A tyrosine stands on one of the target's strands, between a glycine- and serine-rich stretch and a loop crowded with prolines. The target is a carboxypeptidase regulatory-like domain-containing protein from Blastopirellula, and the binder is a 77-residue minibinder. All structures and binding effects here come from prediction, and none from measurement at the bench.

Target sequence: MGASGCNATSGPPTGVVQGQVTFDGKPVTNGDITFYSGELGSGISEALDADGKYVTQTPIRTGSYTVTILPPSQPPPEDPRQLIVRVVSKDIPAKYRDPKKSGLRIDVREGDNSFDIEMSE

Starting binder: NVLEEILKELDEFEKSQKNSNFPKFYEVKDGDEVIAYVFFQKSPDGKKLKVLIQIEGEPPYRMTLDEAKRYIKALLQ

The predicted pose of the binder on its target:
């Protein structure tokens, strides 16, 4: 059948996370949501859509994740040593951008997970 | 060297994705201080290896894995 390496794709249990990000009740449509666990070595980043919604495009390992909401991602500058113009997002308070301060956590379970985030100042 | 560590992790991610499609996460440290976060994942269509690099105090950068390697190699010069 397939090579032994190909069969290794059936690994640890995984889940998919979906939800909506809002700020003061309004969808956040210019940003990225990130999930990460240093303990698991696992994480993913997804862009928020026009309704402030997201879905993890690939299943991630089950476990506990810290969540942050970041300003919209940019392509790298043509010269990596150049300063880039900082994008300031008024819809994303600074604390939610910092994994040490966001206070957002999810326990991802096998299968489908729902995680809606309401941000406020 | 922090930049060499990132490049090593990019290479390891590329190799791992030939046998797995699990996204990965790496904390870039200077001593005991985390200075950046790197997210490794495939594009939604499964055809490209993508990287998002988040450095504290800067907007995140999204690029292909090949772009990330070139970026890091340029900084090492």
């Amino acid at each position: 059948m397939g090579a032994s390496g190909c069969n290794a794709t059936s690994g640890p249990p995984t889940g998919v996370v979906q939800g909506q990000v809002t700020f003061d009740g309004k969808p956040v449509t210019n940003g990225d949501i990130t999930f990460y666990s240093g303990e698991l070595g696992s994480g993913i980043s997804e862009a928020l859509d026009a309704d402030g919604k997201y879905v993890t495009q690939t299943p991630i390992r089950t476990g506990s994740y810290t969540v942050t909401i970041l300003p919209p991602s940019q392509p790298p500058p043509e010269d990596p040593r150049q300063l880039i113009v900082r994008v300031v997002s008024k819809d994303i308070p600074a604390k939610y951008r910092d994994p040490k301060k966001s206070g957002l956590r999810i326990d991802v379970r096998e299968g489908d997970n729902s995680f809606d985030i309401e941000m406020s100042e | 060297n922090v930049l060499e560590e990132i490049l090593k992790e990019l290479d390891e991610f590329e190799k791992s994705q030939k046998n797995s499609n699990f996204p990965k996460f790496y904390e870039v440290k200077d001593g005991d201080e985390v200075i950046a976060y790197v997210f490794f994942q495939k594009s939604p269509d499964g055809k490209k290896l993508k990287v998002l690099i988040q450095i504290e105090g800067e907007p995140p950068y999204r690029m292909t894995l090949d772009e990330a390697k070139r970026y890091i190699k340029a900084l090492l010069q």

Each step makes one or more swaps in the binder and is compared with the working design, the best version so far.

Step 1 combines F22→I and F25→R. Binder F22, in a loop, rests against target P12 and T14, while F25, on the first strand, lies over target Y36, S37 and S42. The pair is predicted to diminish binding and is dropped. The variant cannot be placed confidently on the target. Trading a flat ring for a flexible, charged chain may suit that uncharged patch poorly, though either swap could be responsible.

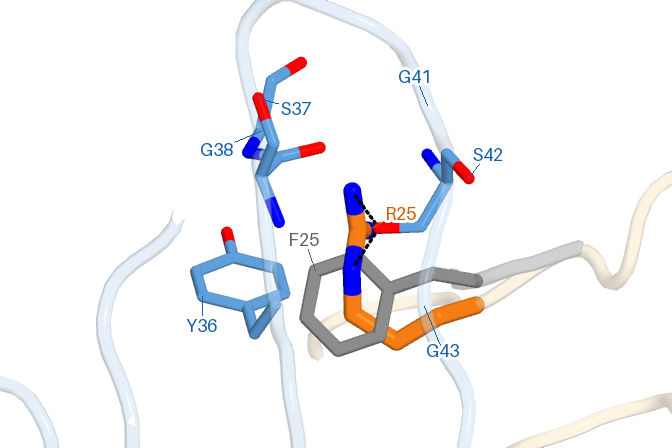
F25→R near target Y36, S37, S42 and G43, with the old side chain gray, the new one orange and target residues blue. Dashes in these pictures mark polar contacts in a single prediction; the text counts only contacts that most of the models share.

Step 2 makes Y37→F, Q41→Y and G57→H. On the binder's second strand, Y37 touches target P99 and Q41 hydrogen-bonds to the backbone of target S45. The backbone of loop residue G57 bonds to target R86. A predicted loss follows, and the swaps are set aside. No reliable pose emerges, so the cause is open. Tyrosine may be too bulky to reproduce the glutamine's bond, or the loop may need glycine's freedom.

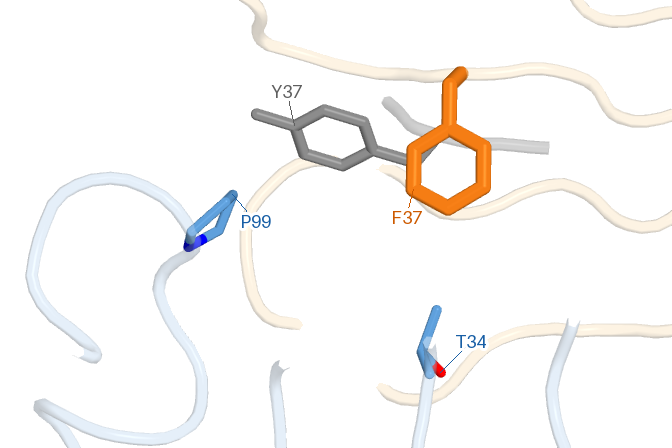
Y37→F beside target T34 and P99.

Step 3 tries F22→Y, F39→L and P59→K. Binder F22 meets target P12 and T14, strand residue F39 spans target T34, Y36 and G43 to S45, and loop residue P59 leans on target Q74, R86 and V87. The set is predicted to be tolerated, but is not adopted. Y22 finds no lasting partner, L39 keeps only target G43 to S45, and K59 grazes target V85 and R86. New hydrogen bonds from binder V34 to target K100 and from binder Q54 to the backbone of target R97 may offset the thinner packing.

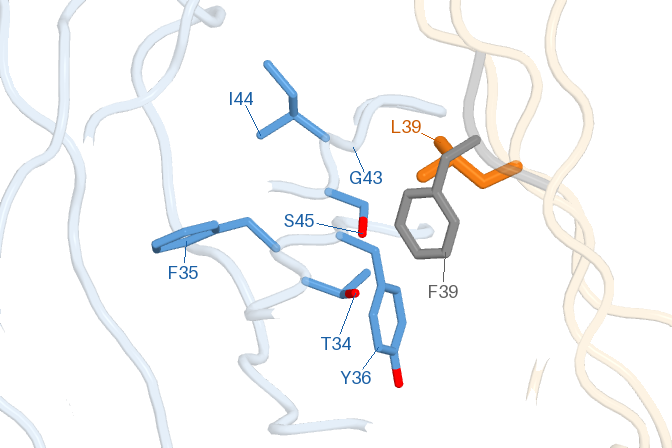
F39→L among target T34, Y36, G43, I44 and S45.

Step 4 is E56→A, at a binder loop position with no regular target contact. Predicted binding is essentially unchanged, and the working design stays. Alanine finds no partner either, and despite some reshuffling of contacts elsewhere, the acidic side chain appears dispensable.

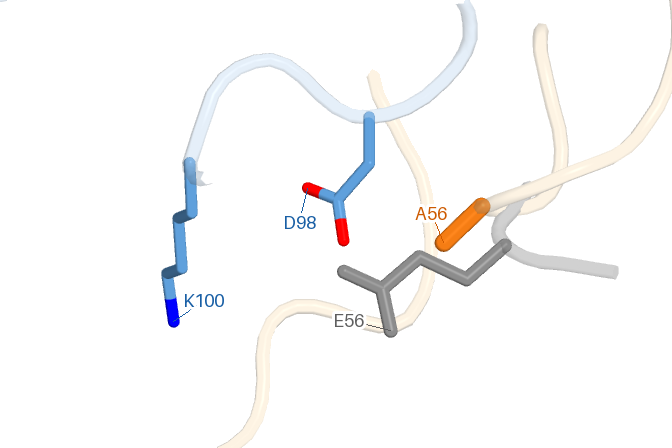
E56→A with target D98 and K100.

Step 5 pairs K24→E with R62→Y. Binder K24 only brushes target G41 and G43. R62, on the fourth strand, hydrogen-bonds to target S73 and pairs backbone to backbone with target Q74. This brings a predicted gain, and both swaps enter the working design. E24 remains peripheral, and Y62 keeps the backbone pairing without the S73 bond. Binder Y37 and Q54 now engage target Y36, and F25 reaches target G41. The benefit may come from better overall seating, since neither new side chain adds a contact.

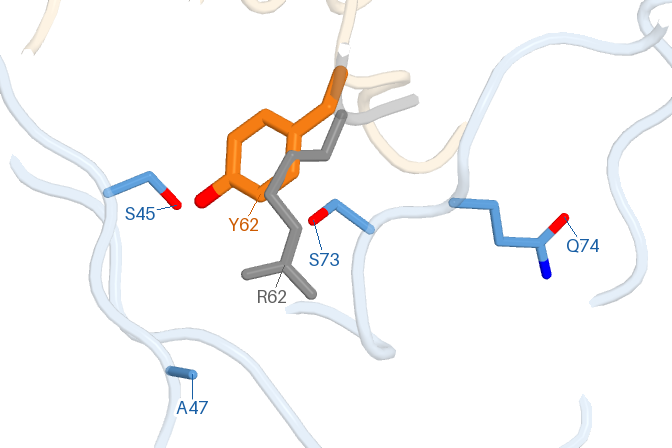
R62→Y near target S45, S73 and Q74.

Step 6 brings E24→Q, P60→L and Y71→F. Binder E24 skims target G41 and G43. Loop residue P60 sits on target L70 and S73 and shares a backbone bond with target Q74. Y71, on the second helix, covers target P76, P80 and L83 and bonds to the backbone of target P77. The predicted gain is large, and all are carried forward. Q24 stays marginal, L60 retains the proline's partners, and F71 lies against target P76, P77 and P80. Leucine may fit better against target L70, and a plain aromatic ring suits a proline surface, but the credit cannot be divided.

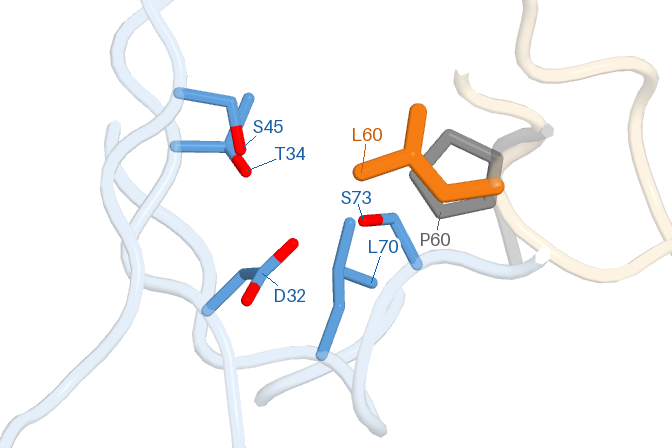
P60→L near target D32, T34, L70 and S73.

Step 7 tests P44→K and Q54→M. Binder P44, in a loop, lightly touches target Q57, while Q54, on the third strand, hydrogen-bonds to target Y36. Together they are predicted to be severely damaging and are discarded. The modelled complex has no dependable pose. Methionine cannot replace the amide's hydrogen bonding, which is a plausible cause, although the proline is removed at the same time.

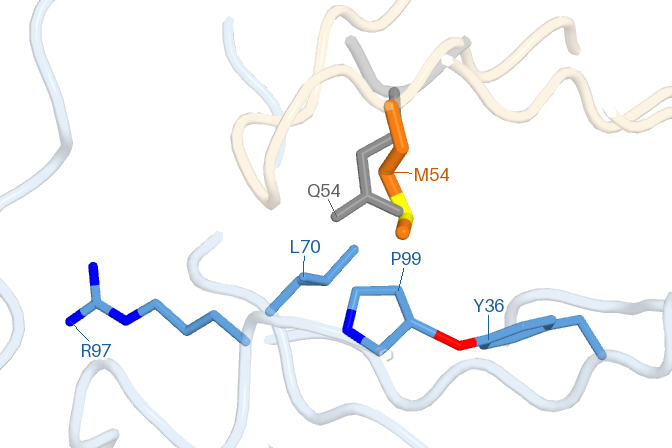
Q54→M with target Y36, L70, R97 and P99.

Step 8 makes P44→A, L60→Y and Y62→K. Binder P44 grazes target Q57, L60 rests on target L70 and S73, and both L60 and Y62 form backbone bonds with target Q74. The outcome is a predicted loss, so none is kept. A44 still grazes Q57. Y60 hydrogen-bonds to target D32 and K62 forms a salt bridge with it, but K62 gives up the backbone pairing. Exposed polar contacts compete with water and may not repay that disruption.

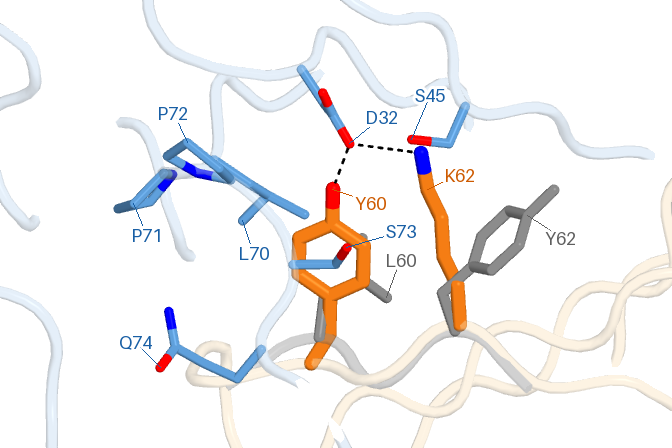
L60→Y and Y62→K around target D32, L70, S73 and Q74.

Step 9 combines F25→Y, F39→N and Q54→S. Binder F25 covers target Y36 to G38, S42 and G43, with a backbone bond to target G41. F39 lies across target T34, Y36, G43 and I44, and Q54 bonds to target Y36. Binding is predicted to diminish sharply, and the working design stands. No convincing placement is found. Every swap alters a neighbor of target Y36, and the small polar residues probably leave too little packing surface there.

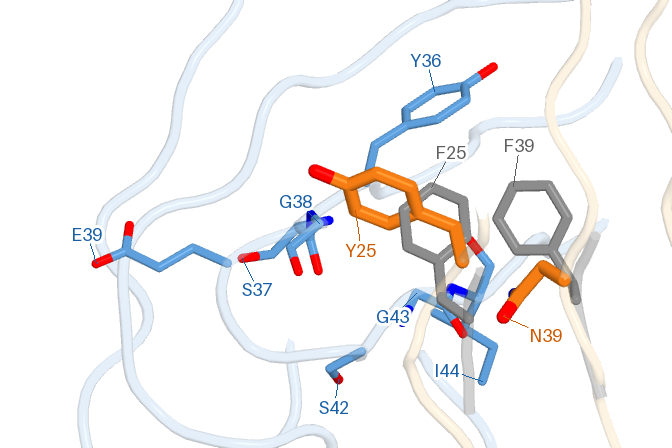
F25→Y and F39→N, with the variant laid onto the earlier design's pose, near target Y36, S37, G43 and I44.

Step 10 is N21→G, in a binder loop, where the asparagine has no persistent target partner. The swap is predicted to be damaging and is left out. Glycine makes no contact either, so the interface offers no explanation. A looser loop is one possibility.

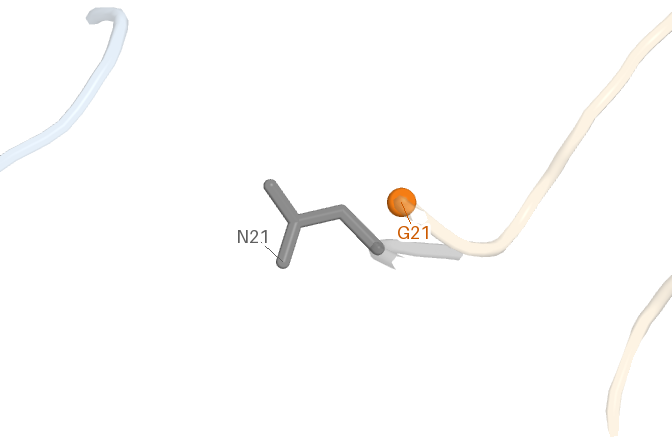
N21→G, with no target residue near enough to be drawn.

Step 11 tries F22→L, Y37→R and A74→K. Binder F22 now only skims target T58 and P59, Y37 lies against target Y36 and P99, and helix residue A74 touches target P80. These swaps are predicted to boost binding and join the working design. L22 settles on target P12. R37 both packs against and hydrogen-bonds to target Y36, as binder Q54 loses its bond there. K74 keeps P80 and reaches the backbone of target E78. Long basic side chains can pack with their stems and bond with their tips, which may explain part of the gain.

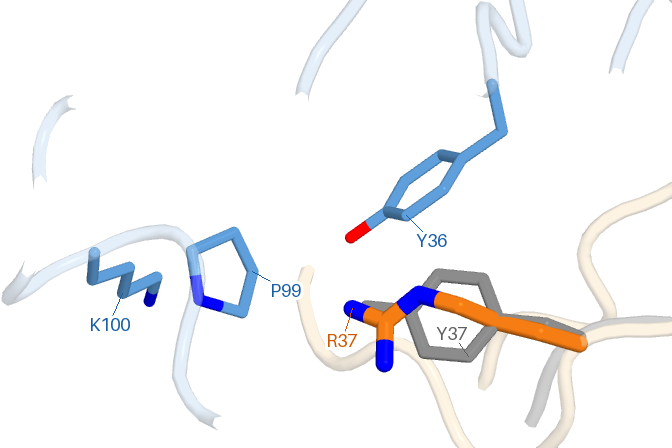
Y37→R with target Y36, P99 and K100.

Step 12 brings N21→G, P59→V and D66→K. Binder N21 brushes target T58, P59 nestles against target Q74, I84 and R86, and helix residue D66 has no stable partner. A large predicted loss rules the set out. G21 and K66 hold no contact, V59 loses target R86, and binder L22 and P23 shed packing. N21→G already carries a predicted cost alone, and the altered shape at 59 or reversed charge at 66 may add to it.

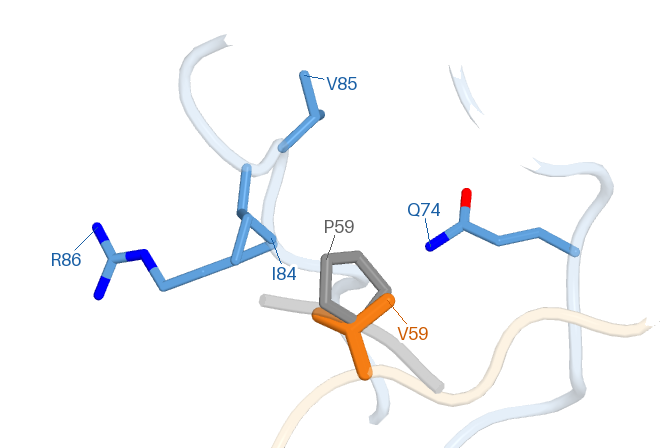
P59→V beside target Q74, I84, V85 and R86.

Step 13 is K42→P, on the binder's second strand, where the lysine makes no consistent target contact. The change is predicted to be advantageous and is retained. The backbone of P42 now hydrogen-bonds to target T58, and binder Y62 picks up target P75. Proline has no backbone NH, so it presumably helps by holding its carbonyl in position to accept the bond.

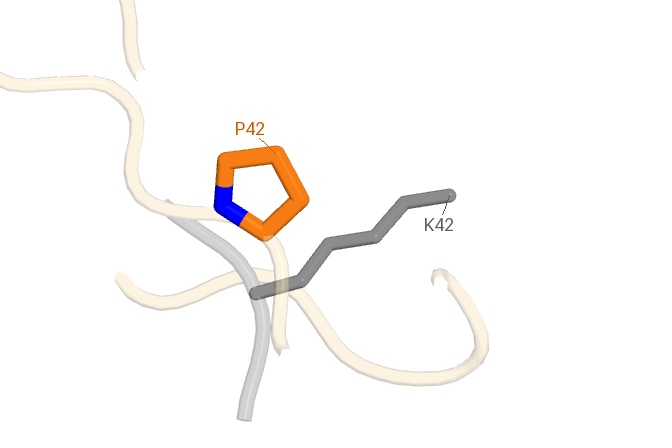
K42→P, with no target residue close enough to be shown.

Step 14 makes P44→S, replacing a binder loop proline that lightly touches target Q57 and T58. It registers as a predicted loss, and proline stays. S44 has no lasting contact. The bond from binder P42 to target T58 disappears, as does a salt bridge between binder E33 and target K100. P44 may therefore help by shaping the backbone around its neighbor.

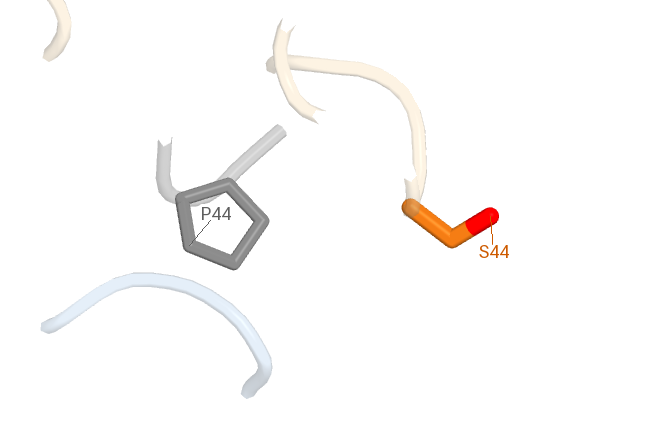
P44→S, with the old binder laid onto the new pose and no target residue near enough to be drawn.

Step 15 combines N19→E, K48→S and L52→K. Binder loop residues N19 and K48 have no regular partners, while L52, on the third strand, rests on target S45. Predicted binding diminishes, and the swaps are dropped. E19 and S48 remain unengaged, and K52 hydrogen-bonds to both the side chain and backbone of target S45. The cost could lie in placing a charge at the interface or in the loop swaps, and the contacts do not settle which.

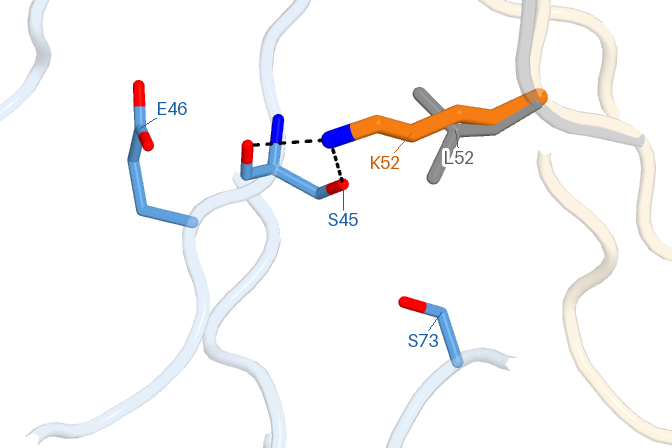
L52→K near target S45, E46 and S73.

Step 16 pairs F13→K, on the binder's first helix, with K73→R, on its second. Neither original residue holds a target contact. The pair is predicted to be damaging and is not kept. The replacements also stay clear, yet binder E33 loses target K100, P59 loses target I84, and Y61 loses target P75. An indirect effect seems likely, perhaps because F13 supports the binder's fold.

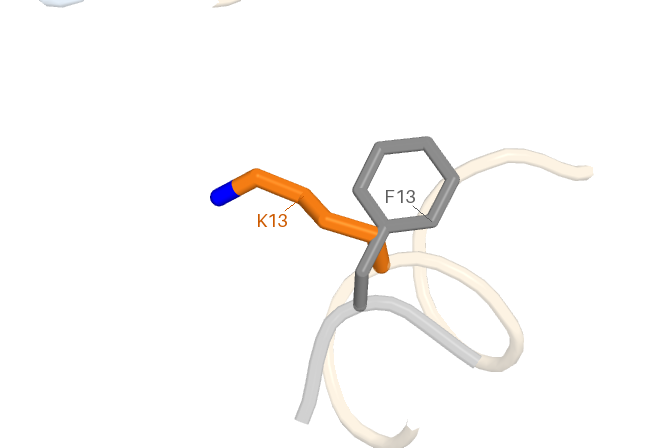
F13→K, with no target residue within drawing distance.

Step 17 tests N21→G, P44→K and L52→K. Binder N21 grazes target T58, P44 grazes target Q57 and T58, and L52 lies on target S45. The combination is predicted to be tolerated, and the working design is unchanged. G21 and K44 make only slight contact, while K52 bonds to target S45. Binder P42 trades its bond to target T58 for packing, and L22 and Q54 gain target T14 and L70, respectively. These contacts may compensate, and the predicted cost of N21→G evidently depends on context. Tolerance of K44 here also casts more suspicion on Q54→M in step 7.

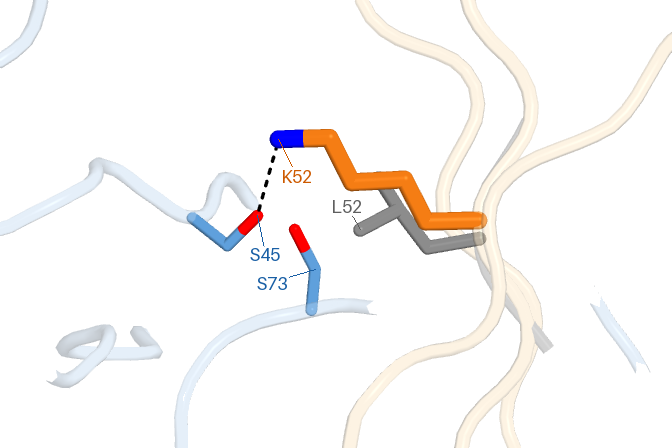
L52→K with target S45 and S73.

Step 18 makes L22→F, S43→Y and K74→V. Binder L22 sits on target P12, loop residue S43 skims target T58, and K74 touches target P80 while bonding to the backbone of target E78. The result is a predicted loss, and none is adopted. F22 adds target T14, Y43 remains marginal, and V74 touches target P80 and R81. The E78 bond is gone, as is binder R37's bond to target Y36. Those losses may outweigh the extra packing, and valine is also a poor helix former.

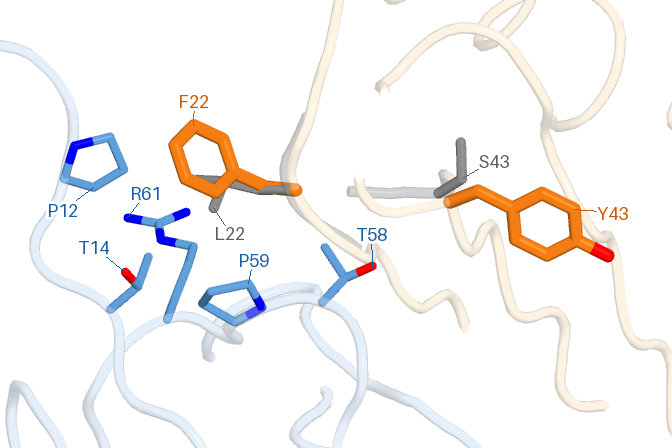
L22→F and S43→Y near target P12, T14, T58, P59 and R61.

Step 19 tries Q24→K, L60→P and Y62→R. Binder Q24 brushes target G41 to G43, L60 rests on target D32, L70 and S73, and Y62 runs along target S73 to P75. Both L60 and Y62 pair with the backbone of target Q74. The predicted loss is large, and the swaps are rejected. K24 stays peripheral and the backbone bonds survive, but P60 loses target D32, R62 packs only on target S73, and binder R37 loses its bond to target Y36. Consistent with steps 5 and 6, side-chain fit along this edge appears to matter beyond backbone pairing.

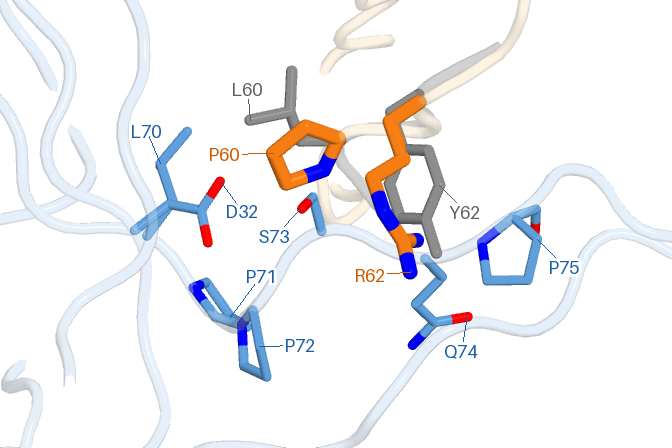
L60→P and Y62→R along target D32, L70 and S73 to P75.

The best design overall is the one from step 13, carrying F22→L, K24→Q, Y37→R, K42→P, P60→L, R62→Y, Y71→F and A74→K. It shows a large predicted gain over the start, and its interface is modelled with confidence.

Final binder: NVLEEILKELDEFEKSQKNSNLPQFYEVKDGDEVIARVFFQPSPDGKKLKVLIQIEGEPLYYMTLDEAKRFIKKLLQ

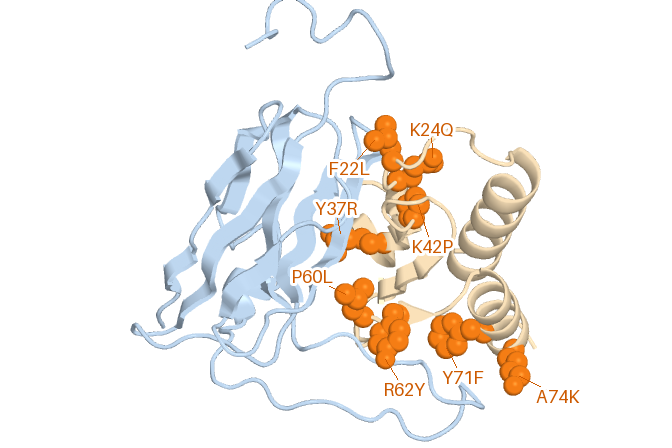
The whole final complex, with the target pale blue, the binder pale orange and side chains that differ from the start as orange spheres.

Around target Y36 and the G41 to S45 stretch, the predictions favor broad nonpolar cover from binder F25 and F39, although leucine at 39 is tolerated in one combination. They favor polar partners alongside these rings: binder R37 for target Y36, and Q41 for the backbone of target S45. Glutamine is also the safer choice at binder 54.

Along the target's proline-rich loop, the predictions favor backbone pairing with Q74, supported by leucine at binder 60 and tyrosine at 62. Aromatic and other nonpolar side chains at binder 61, 63, 71 and 75 cover the target prolines, and K74 reaches the backbone of target E78. At the margins, binder L22 meets target P12, P42 bonds to target T58, G57 bonds to target R86, and E33 pairs with target K100.

The predictions argue against making the patch over target Y36 smaller and more polar, against basic residues at binder 62, and against giving up backbone pairing for bonds to target D32. They also advise care with binder F13, N21 and P44, which touch the target little or not at all but may hold the contacting residues in place.